The target is copper resistance protein C, from Gammaproteobacteria: MKSSNVIRSFALVLAIAAGQFSLQVAHAHAALQQSTPAANAVVASPGQIDLVFNETLIPRASRLKLLMKHGSSTMPIENFTTEIVNNGKTLRAKLPGPLAPGVYTVEYRAVGGDNHPMPGSFSFTVR

The starting binder is a nanobody of 126 residues: QVQLQESGGGLVQAGGSLTLSCAVSGLTFSSYAFGWFRQAPGKEREFVAAISSSGDNAYYTDSVKGRFTISRDNAKNTVFLQMNSLKPEDTAVYYCAADDPKGYGIAKSSEEYDYWGQGTQVTVSS

Co-folded model of the target and the binder:
């Protein structure tokens, strides 16, 4: 009779521990919340690319690269400007002209208030 | 120690021209992108022009496009801003700034630039 209640209590403790772990991960370093274009999206040539983060970035330490798939390698796209908007939470790339159809990868390095660099990447397709 | 030193400012009549220079030391010049910013009395510092580390890409704010030209001379570690057809609204302190090349593209926000000069005054009389 008492052993079944202990098993139920143990499962409840594991559920609480799992919830606490998820909360700690949610409050970690600078993290990408969303992008426009979204990861894996197929879009018409965008005029800009927005990376929205969970916290204010350190602008001089937060950067992005735009790469076009070219066979088995990539080609850098360097003809664009960057700015920090949305109270420091958005890294925006402005494209002066249309992107050619193809697959593009955005590689980024985001640094927030804890000065810990958080690299990441996503891809999108221009039709 | 990184140093950026602007020169070439002064008083000029509307329609005139000036060339600003920015002498750079204490960094690997060819690896950095550079920008010019300006601050008029009572206004916030604003982006004017920037040039990529390769020199292949230059960007200008709309109000100066066609009148101003940014250039760089890697042999002299110097950035230039050629300002033609000057207008009274171009009156400002002009600042040179260096951007650490950890990414692609040209930064337009002043907060993205690592090193700054002291500024040079440009005054355009009507």
């Amino acid at each position: 009779m008492k052993s079944s209640n202990v098993i139920r209590s143990f499962a409840l403790v594991l559920a609480i521990a799992a919830g606490q772990f998820s909360l700690q991960v949610a409050h970690a370093h600078a993290a990408l919340q969303q992008s426009t274009p979204a990861a894996n999206a197929v879009v018409a040539s965008p005029g800009q690319i927005d990376l929205v983060f969970n916290e204010t970035l350190i602008p001089r330490a937060s950067r992005l690269k735009l790469l076009m798939k070219h066979g088995s390698s990539t080609m850098p796209i360097e003809n664009f400007t960057t700015e920090i908007v949305n109270n420091g939470k958005t890294l925006r790339a402005k494209l002066p002209g249309p992107l050619a159809p193809g697959v593009y990868t955005v590689e980024y390095r985001a640094v927030g208030g804890d000065n810990h660099p958080m690299p990441g990447s996503f891809s999108f397709t221009v039709r | 120690q990184v140093q950026l030193q602007e020169s070439g400012g002064g008083l000029v009549q509307a329609g005139g021209s000036l060339t600003l220079s920015c002498a750079v030391s204490g960094l690997t010049f060819s690896s950095y992108a550079f920008g010019w910013f300006r601050q008029a009395p009572g206004k916030e510092r604003e982006f004017v022009a920037a040039i990529s580390s390769s020199g292949d890409n230059a960007y200008y704010t709309d109000s100066v496009k066609g009148r101003f030209t940014i250039s760089r001379d890697n042999a002299k570690n110097t950035v230039f801003l050629q300002m033609n057809s000057l207008k009274p609204e171009d009156t400002a302190v002009y600042y040179c700034a260096a951007d650490d090349p950890k990414g692609y593209g040209i930064a337009k926000s002043s907060e993205e630039y690592d090193y700054w000069g002291q500024g040079t005054q440009v005054t355009v009389s009507s």

The site spans target strand residues R63 to L67, P76, T81 to I84 and R109, plus nearby loops that include P59 to A61 and I77 to F80. The nanobody meets it mainly with CDR3, whose backbone hydrogen-bonds to target L64, F80 and T82, while binder D99 forms a salt bridge with target R63. CDR2 reaches the region around target N79.

Numbering runs sequentially along each chain, rather than by an antibody scheme. None of these binders has been made or tested, and every structure and binding effect is a prediction. Each candidate adds mutations to the parent sequence, meaning the best design so far.

We begin with K102I and S109Q, both in the binder's CDR3. The predicted hold on the target is tighter. K102 lay against target R63, one positive charge beside another, whereas isoleucine keeps that contact without the charge and also reaches A61. Glutamine preserves the serine's hydrogen bond to the backbone of target I84 and adds packing against E83 and I84, though binder E112 loses touch with I84. Less repulsion or better packing could explain the gain, and neither mutation can be credited alone. Both enter the parent sequence.

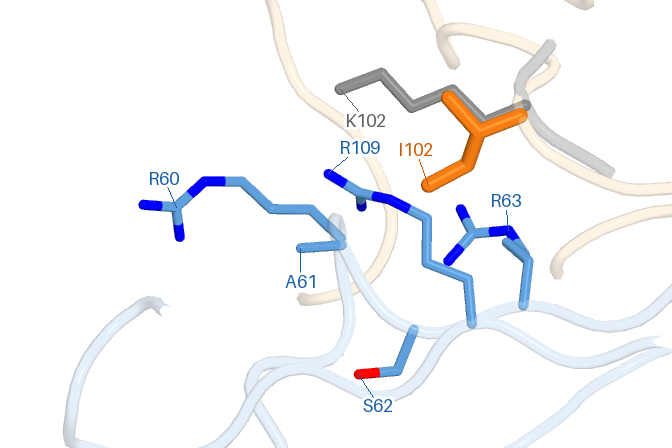
K102I near target A61, R63 and R109, with the old side chain in gray, the new one in orange and target residues in blue. Only one of the repeated predictions is pictured each time, with dashes for its possible hydrogen bonds; the description keeps to bonds found in a majority of the models.

With K108T in CDR3, the binder is predicted to outbind the parent sequence. Like lysine, threonine rests on target T81 and pairs its backbone with T82, but it adds a hydrogen bond to the T82 backbone. Its short, branched side chain also suits an extended strand, which may help. T108 is carried forward.

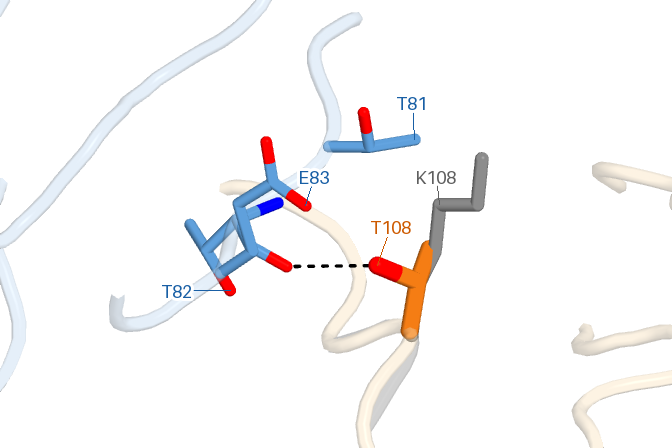
K108T beside target T81, T82 and E83.

As a result of G105F in CDR3, predicted affinity falls sharply. The glycine only grazes target E78 and F80, and with phenylalanine there, no reliable bound arrangement emerges. Position 105 sits between binder Y104 and I106, which both make backbone bonds to the target, so a bulky ring may disrupt that pairing. Glycine stays.

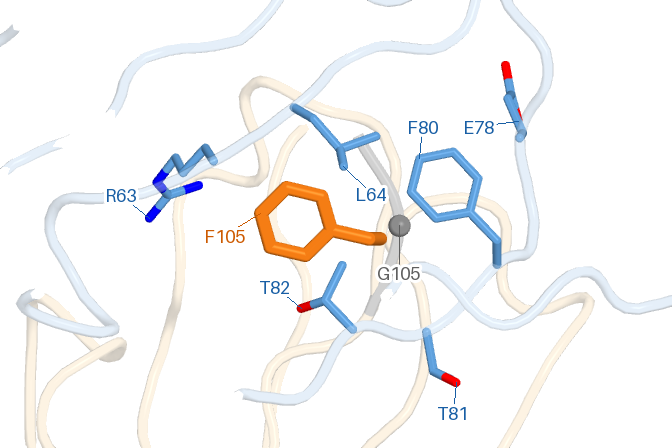
G105F with target L64, E78, F80 and T82.

Think of Y104D, one position earlier, as a large downgrade to predicted binding. The tyrosine pairs its backbone with target L64 and lies across K65, L66, L67, P76, E78 and F80. The aspartate variant cannot be placed with confidence. A small, charged group is probably a poor substitute for a ring on this largely nonpolar patch, so the tyrosine remains.

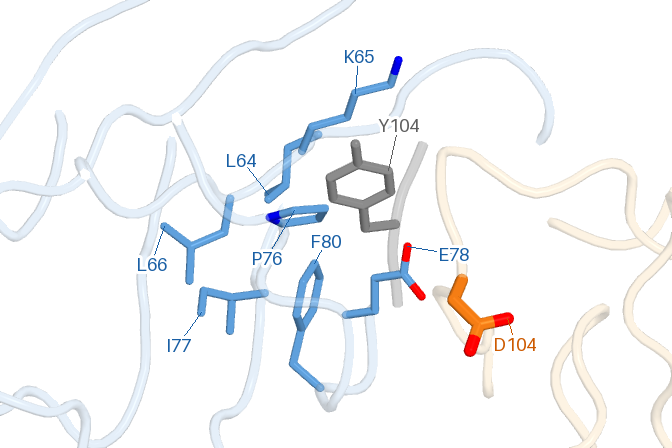
Y104D, overlaid on the earlier design's pose, with target L64, K65, P76, E78 and F80.

The next mutation is G105T, and the modelled grip is far looser. Threonine is much smaller than phenylalanine, yet replacing the glycine beside target E78 and F80 again leaves the pose uncertain. Perhaps even a modest side chain is crowded here, or the loop needs a backbone shape that glycine adopts most easily. The parent sequence stands.

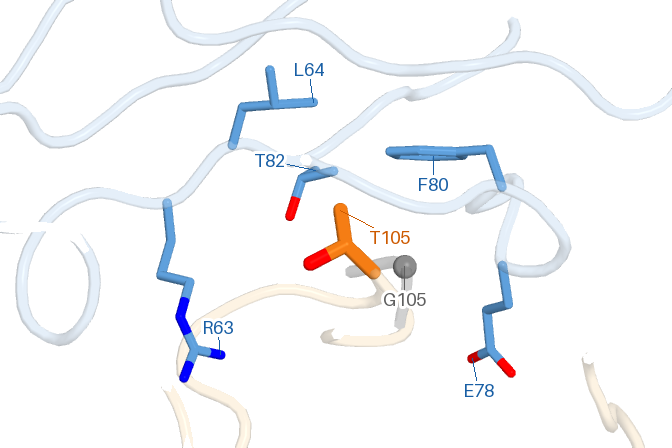
G105T near target L64, E78, F80 and T82.

With G103H and E112D together in CDR3, the binder is expected to underperform the parent sequence badly. G103 skims target R63, L64 and K65. E112 touches P59, hydrogen-bonds to T82, and holds R63 through a salt bridge and a bond from its own backbone. The double mutant has no dependable pose. Histidine adds bulk and aspartate shortens the acid's reach, so either could be responsible, and neither is kept.

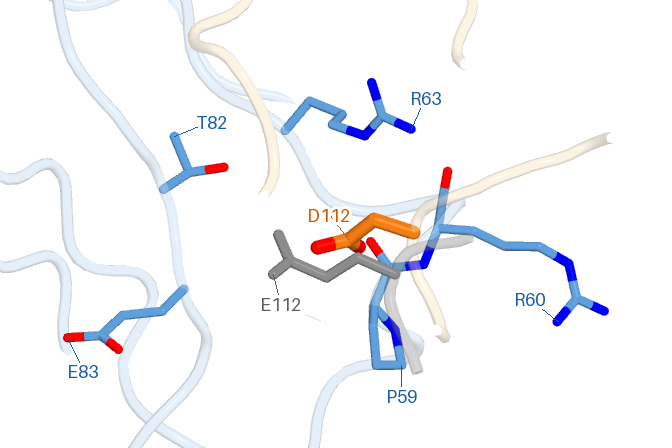
E112D with target P59, R60, R63 and T82.

After G103S alone, computed affinity drops steeply. Serine packs against target R63, which glycine only brushed, and binder Y59 gains a hydrogen bond to the N79 backbone. However, binder Y104 loses its backbone bond with target L64, and I102 leaves A61. Even a small side chain seems to shift the loop out of position, so G103 is retained.

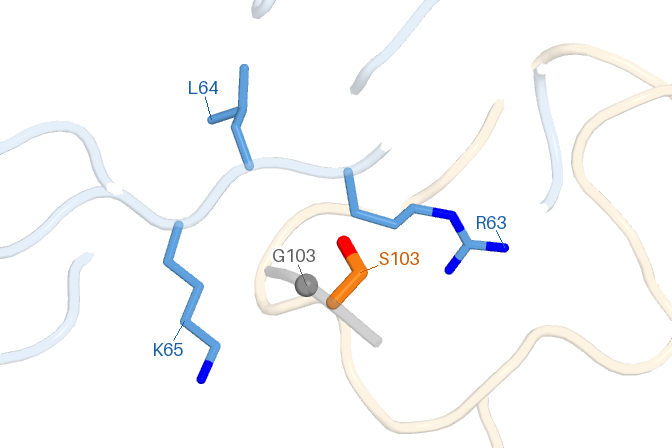
G103S beside target R63, L64 and K65.

G105M amounts to a major downgrade in predicted binding. Methionine is unbranched and flexible, but putting it in place of the glycine next to target E78 and F80 still yields no trustworthy complex. That suggests the difficulty lies in having a side chain here at all. The mutation is dropped.

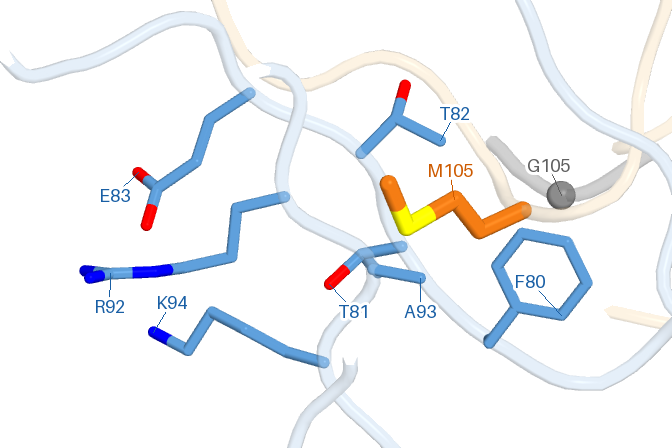
G105M, overlaid on the earlier design's pose, with target F80 to E83 and R92 to K94.

The mutation Y104I comes next, and the predicted hold is much looser. Isoleucine keeps the backbone bond with target L64 and still touches K65, E78 and F80, but gives up L66, L67 and P76. Binder I102 also loses contact with target R109. Taken with the aspartate result, this suggests that the patch needs the tyrosine's breadth and reach, which a smaller hydrophobic group cannot supply. Y104 stays.

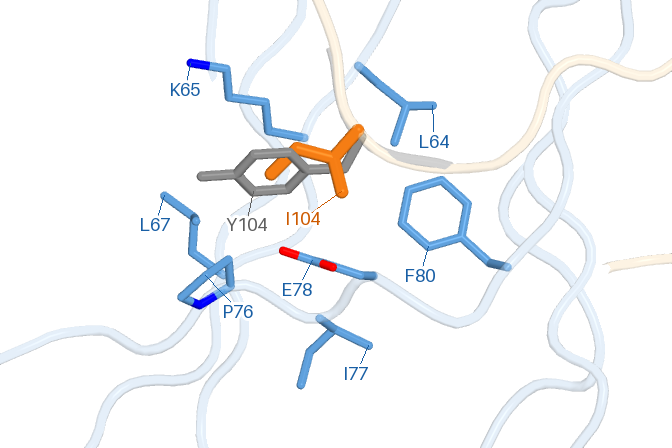
Y104I with target L64, K65, L67, P76, E78 and F80.

With G105W in place, the binder appears in the model to fall far short of the parent sequence. Glycine's light touch on target E78 and F80 once more gives way to an unresolved pose. Tryptophan is the bulkiest option, consistent with the idea that this spot has no room to fill. The parent sequence is unchanged.

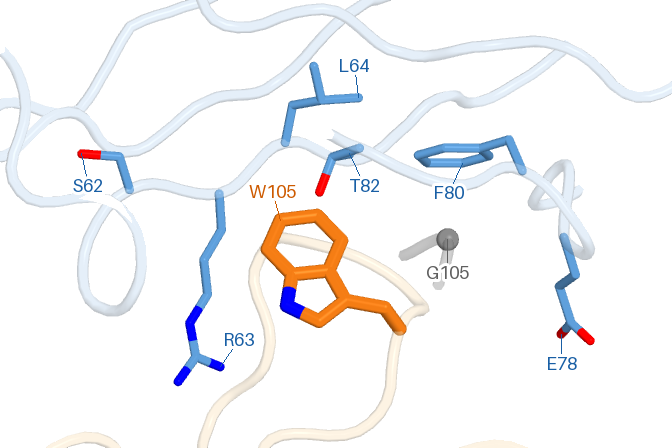
G105W near target R63, L64, E78 and F80.

As a result of Q109R in the binder's CDR3, expected affinity decreases greatly. Arginine might seem a natural partner for target E83, but it packs against P59 and I84, giving up glutamine's contact with E83 and its hydrogen bond to the I84 backbone. Binder I102 also loses A61, and the backbone of binder E112 loses its bond to R63. The long, charged side chain seems to unsettle this end of the interface, and glutamine is kept.

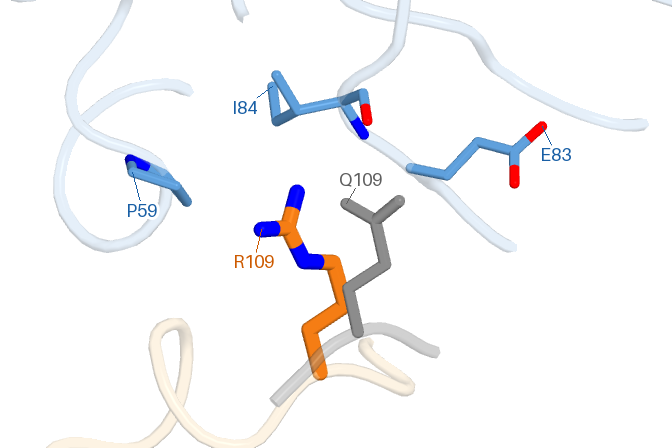
Binder Q109R with target P59, E83 and I84.

Think of E112Q, this position's amide substitution, as an upgrade to predicted binding. Glutamine trades the salt bridge with target R63 for packing against it, while keeping the P59 contact and the bond from its own backbone to R63. Its hydrogen bond to T82 now goes to that residue's backbone, and binder T108 loses the extra bond it had made there. Unlike a charged glutamate, an amide can donate to a backbone carbonyl, and the salt bridge may be dispensable because binder D99 also pairs with R63. Q112 joins the parent sequence.

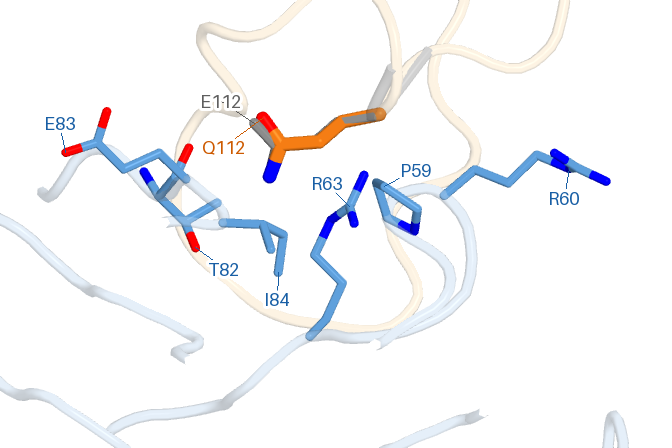
E112Q among target P59, R63, T82 and I84.

Next come N57R in CDR2 and P101A in CDR3, and the modelled hold is neither appreciably tighter nor looser. Arginine keeps the asparagine's contact with target N79 and extends to E78, though without a salt bridge. Neither proline nor alanine at 101 touches the target consistently. Both mutations may be tolerated, or their effects may cancel, and neither is adopted.

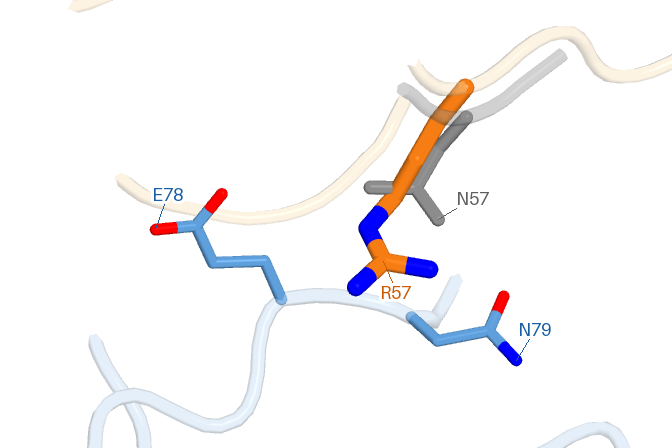
N57R beside target E78 and N79.

With D114E in CDR3, the binder is predicted to roughly match the parent sequence. The longer glutamate packs against target R60, which aspartate hardly reaches. Despite the opposite charges, no salt bridge appears, and this peripheral contact seems to add little. D114 remains.

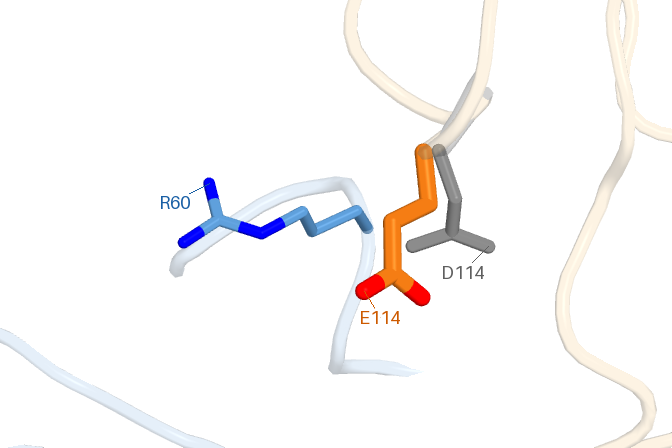
D114E next to target R60.

After Y59W in CDR2 and I106H in CDR3, computed affinity holds about steady. Tryptophan gives up the tyrosine's hydrogen bonds to target N79 and the F80 backbone, and packs on T81 and P96 rather than F80 and T81. Histidine preserves the backbone pairing with F80 and T82, which need not depend on a particular side chain. Binder G105 gains a backbone bond with target E78, while binder N57 loses N79. Gains and losses may balance, and the pair is set aside.

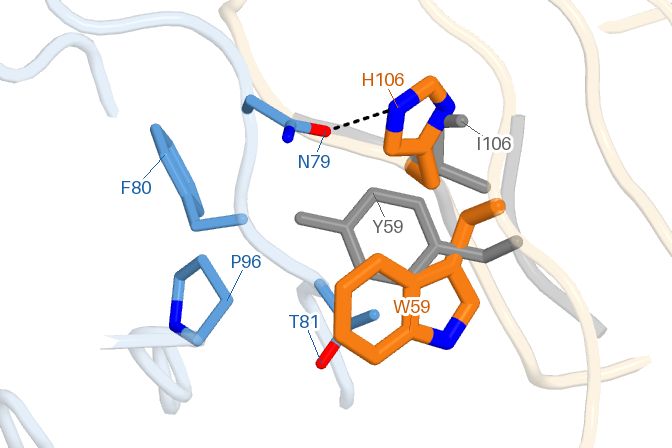
Y59W and I106H with target N79, F80, T81 and P96.

I102W, in CDR3, is an essentially neutral mutation for predicted binding. Tryptophan keeps contact with target R63 and R109, loses A61, and spreads onto L64, K65 and Y108. The contacts do not explain why this wider footprint brings no gain. Isoleucine is retained.

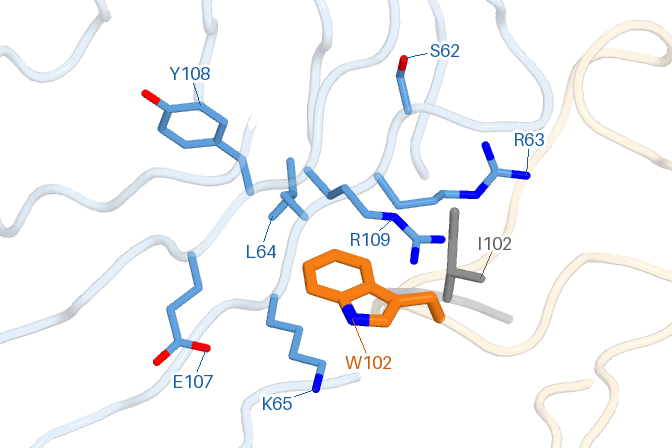
I102W with target R63, L64, K65, Y108 and R109.

The best design overall carries K102I, K108T, S109Q and E112Q. It has a confidently modelled interface and is predicted to bind far better than the starting nanobody.

Its sequence is: QVQLQESGGGLVQAGGSLTLSCAVSGLTFSSYAFGWFRQAPGKEREFVAAISSSGDNAYYTDSVKGRFTISRDNAKNTVFLQMNSLKPEDTAVYYCAADDPIGYGIATQSEQYDYWGQGTQVTVSS

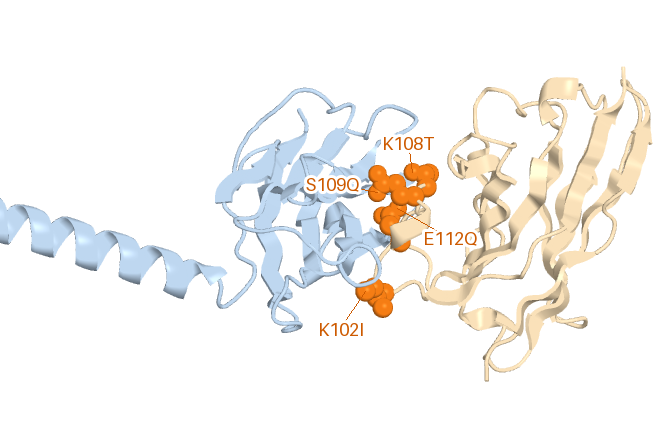
The final complex, with the target in pale blue, the binder in pale orange and side chains that differ from the start as orange spheres.

For this target, the predictions favor a CDR3 that pairs its backbone with L64, F80 and T82 through binder positions 104, 106 and 108. They favor glycine at 103 and 105, where even small side chains are costly, and a broad tyrosine at 104 to cover the patch around target L67, P76 and F80.

Around that core, they favor uncharged side chains: a hydrophobic residue at binder 102 against target R63, threonine at 108, and glutamines at 109 and 112 that hydrogen-bond to the backbone of target I84 and T82. The best design also keeps D99 paired with R63 and Y59 against N79 and F80. The changes to avoid are replacing either glycine, shrinking Y104, or putting arginine at binder 109. Extra contact from larger side chains at 57, 102 or 114 brings no clear predicted benefit in these candidates.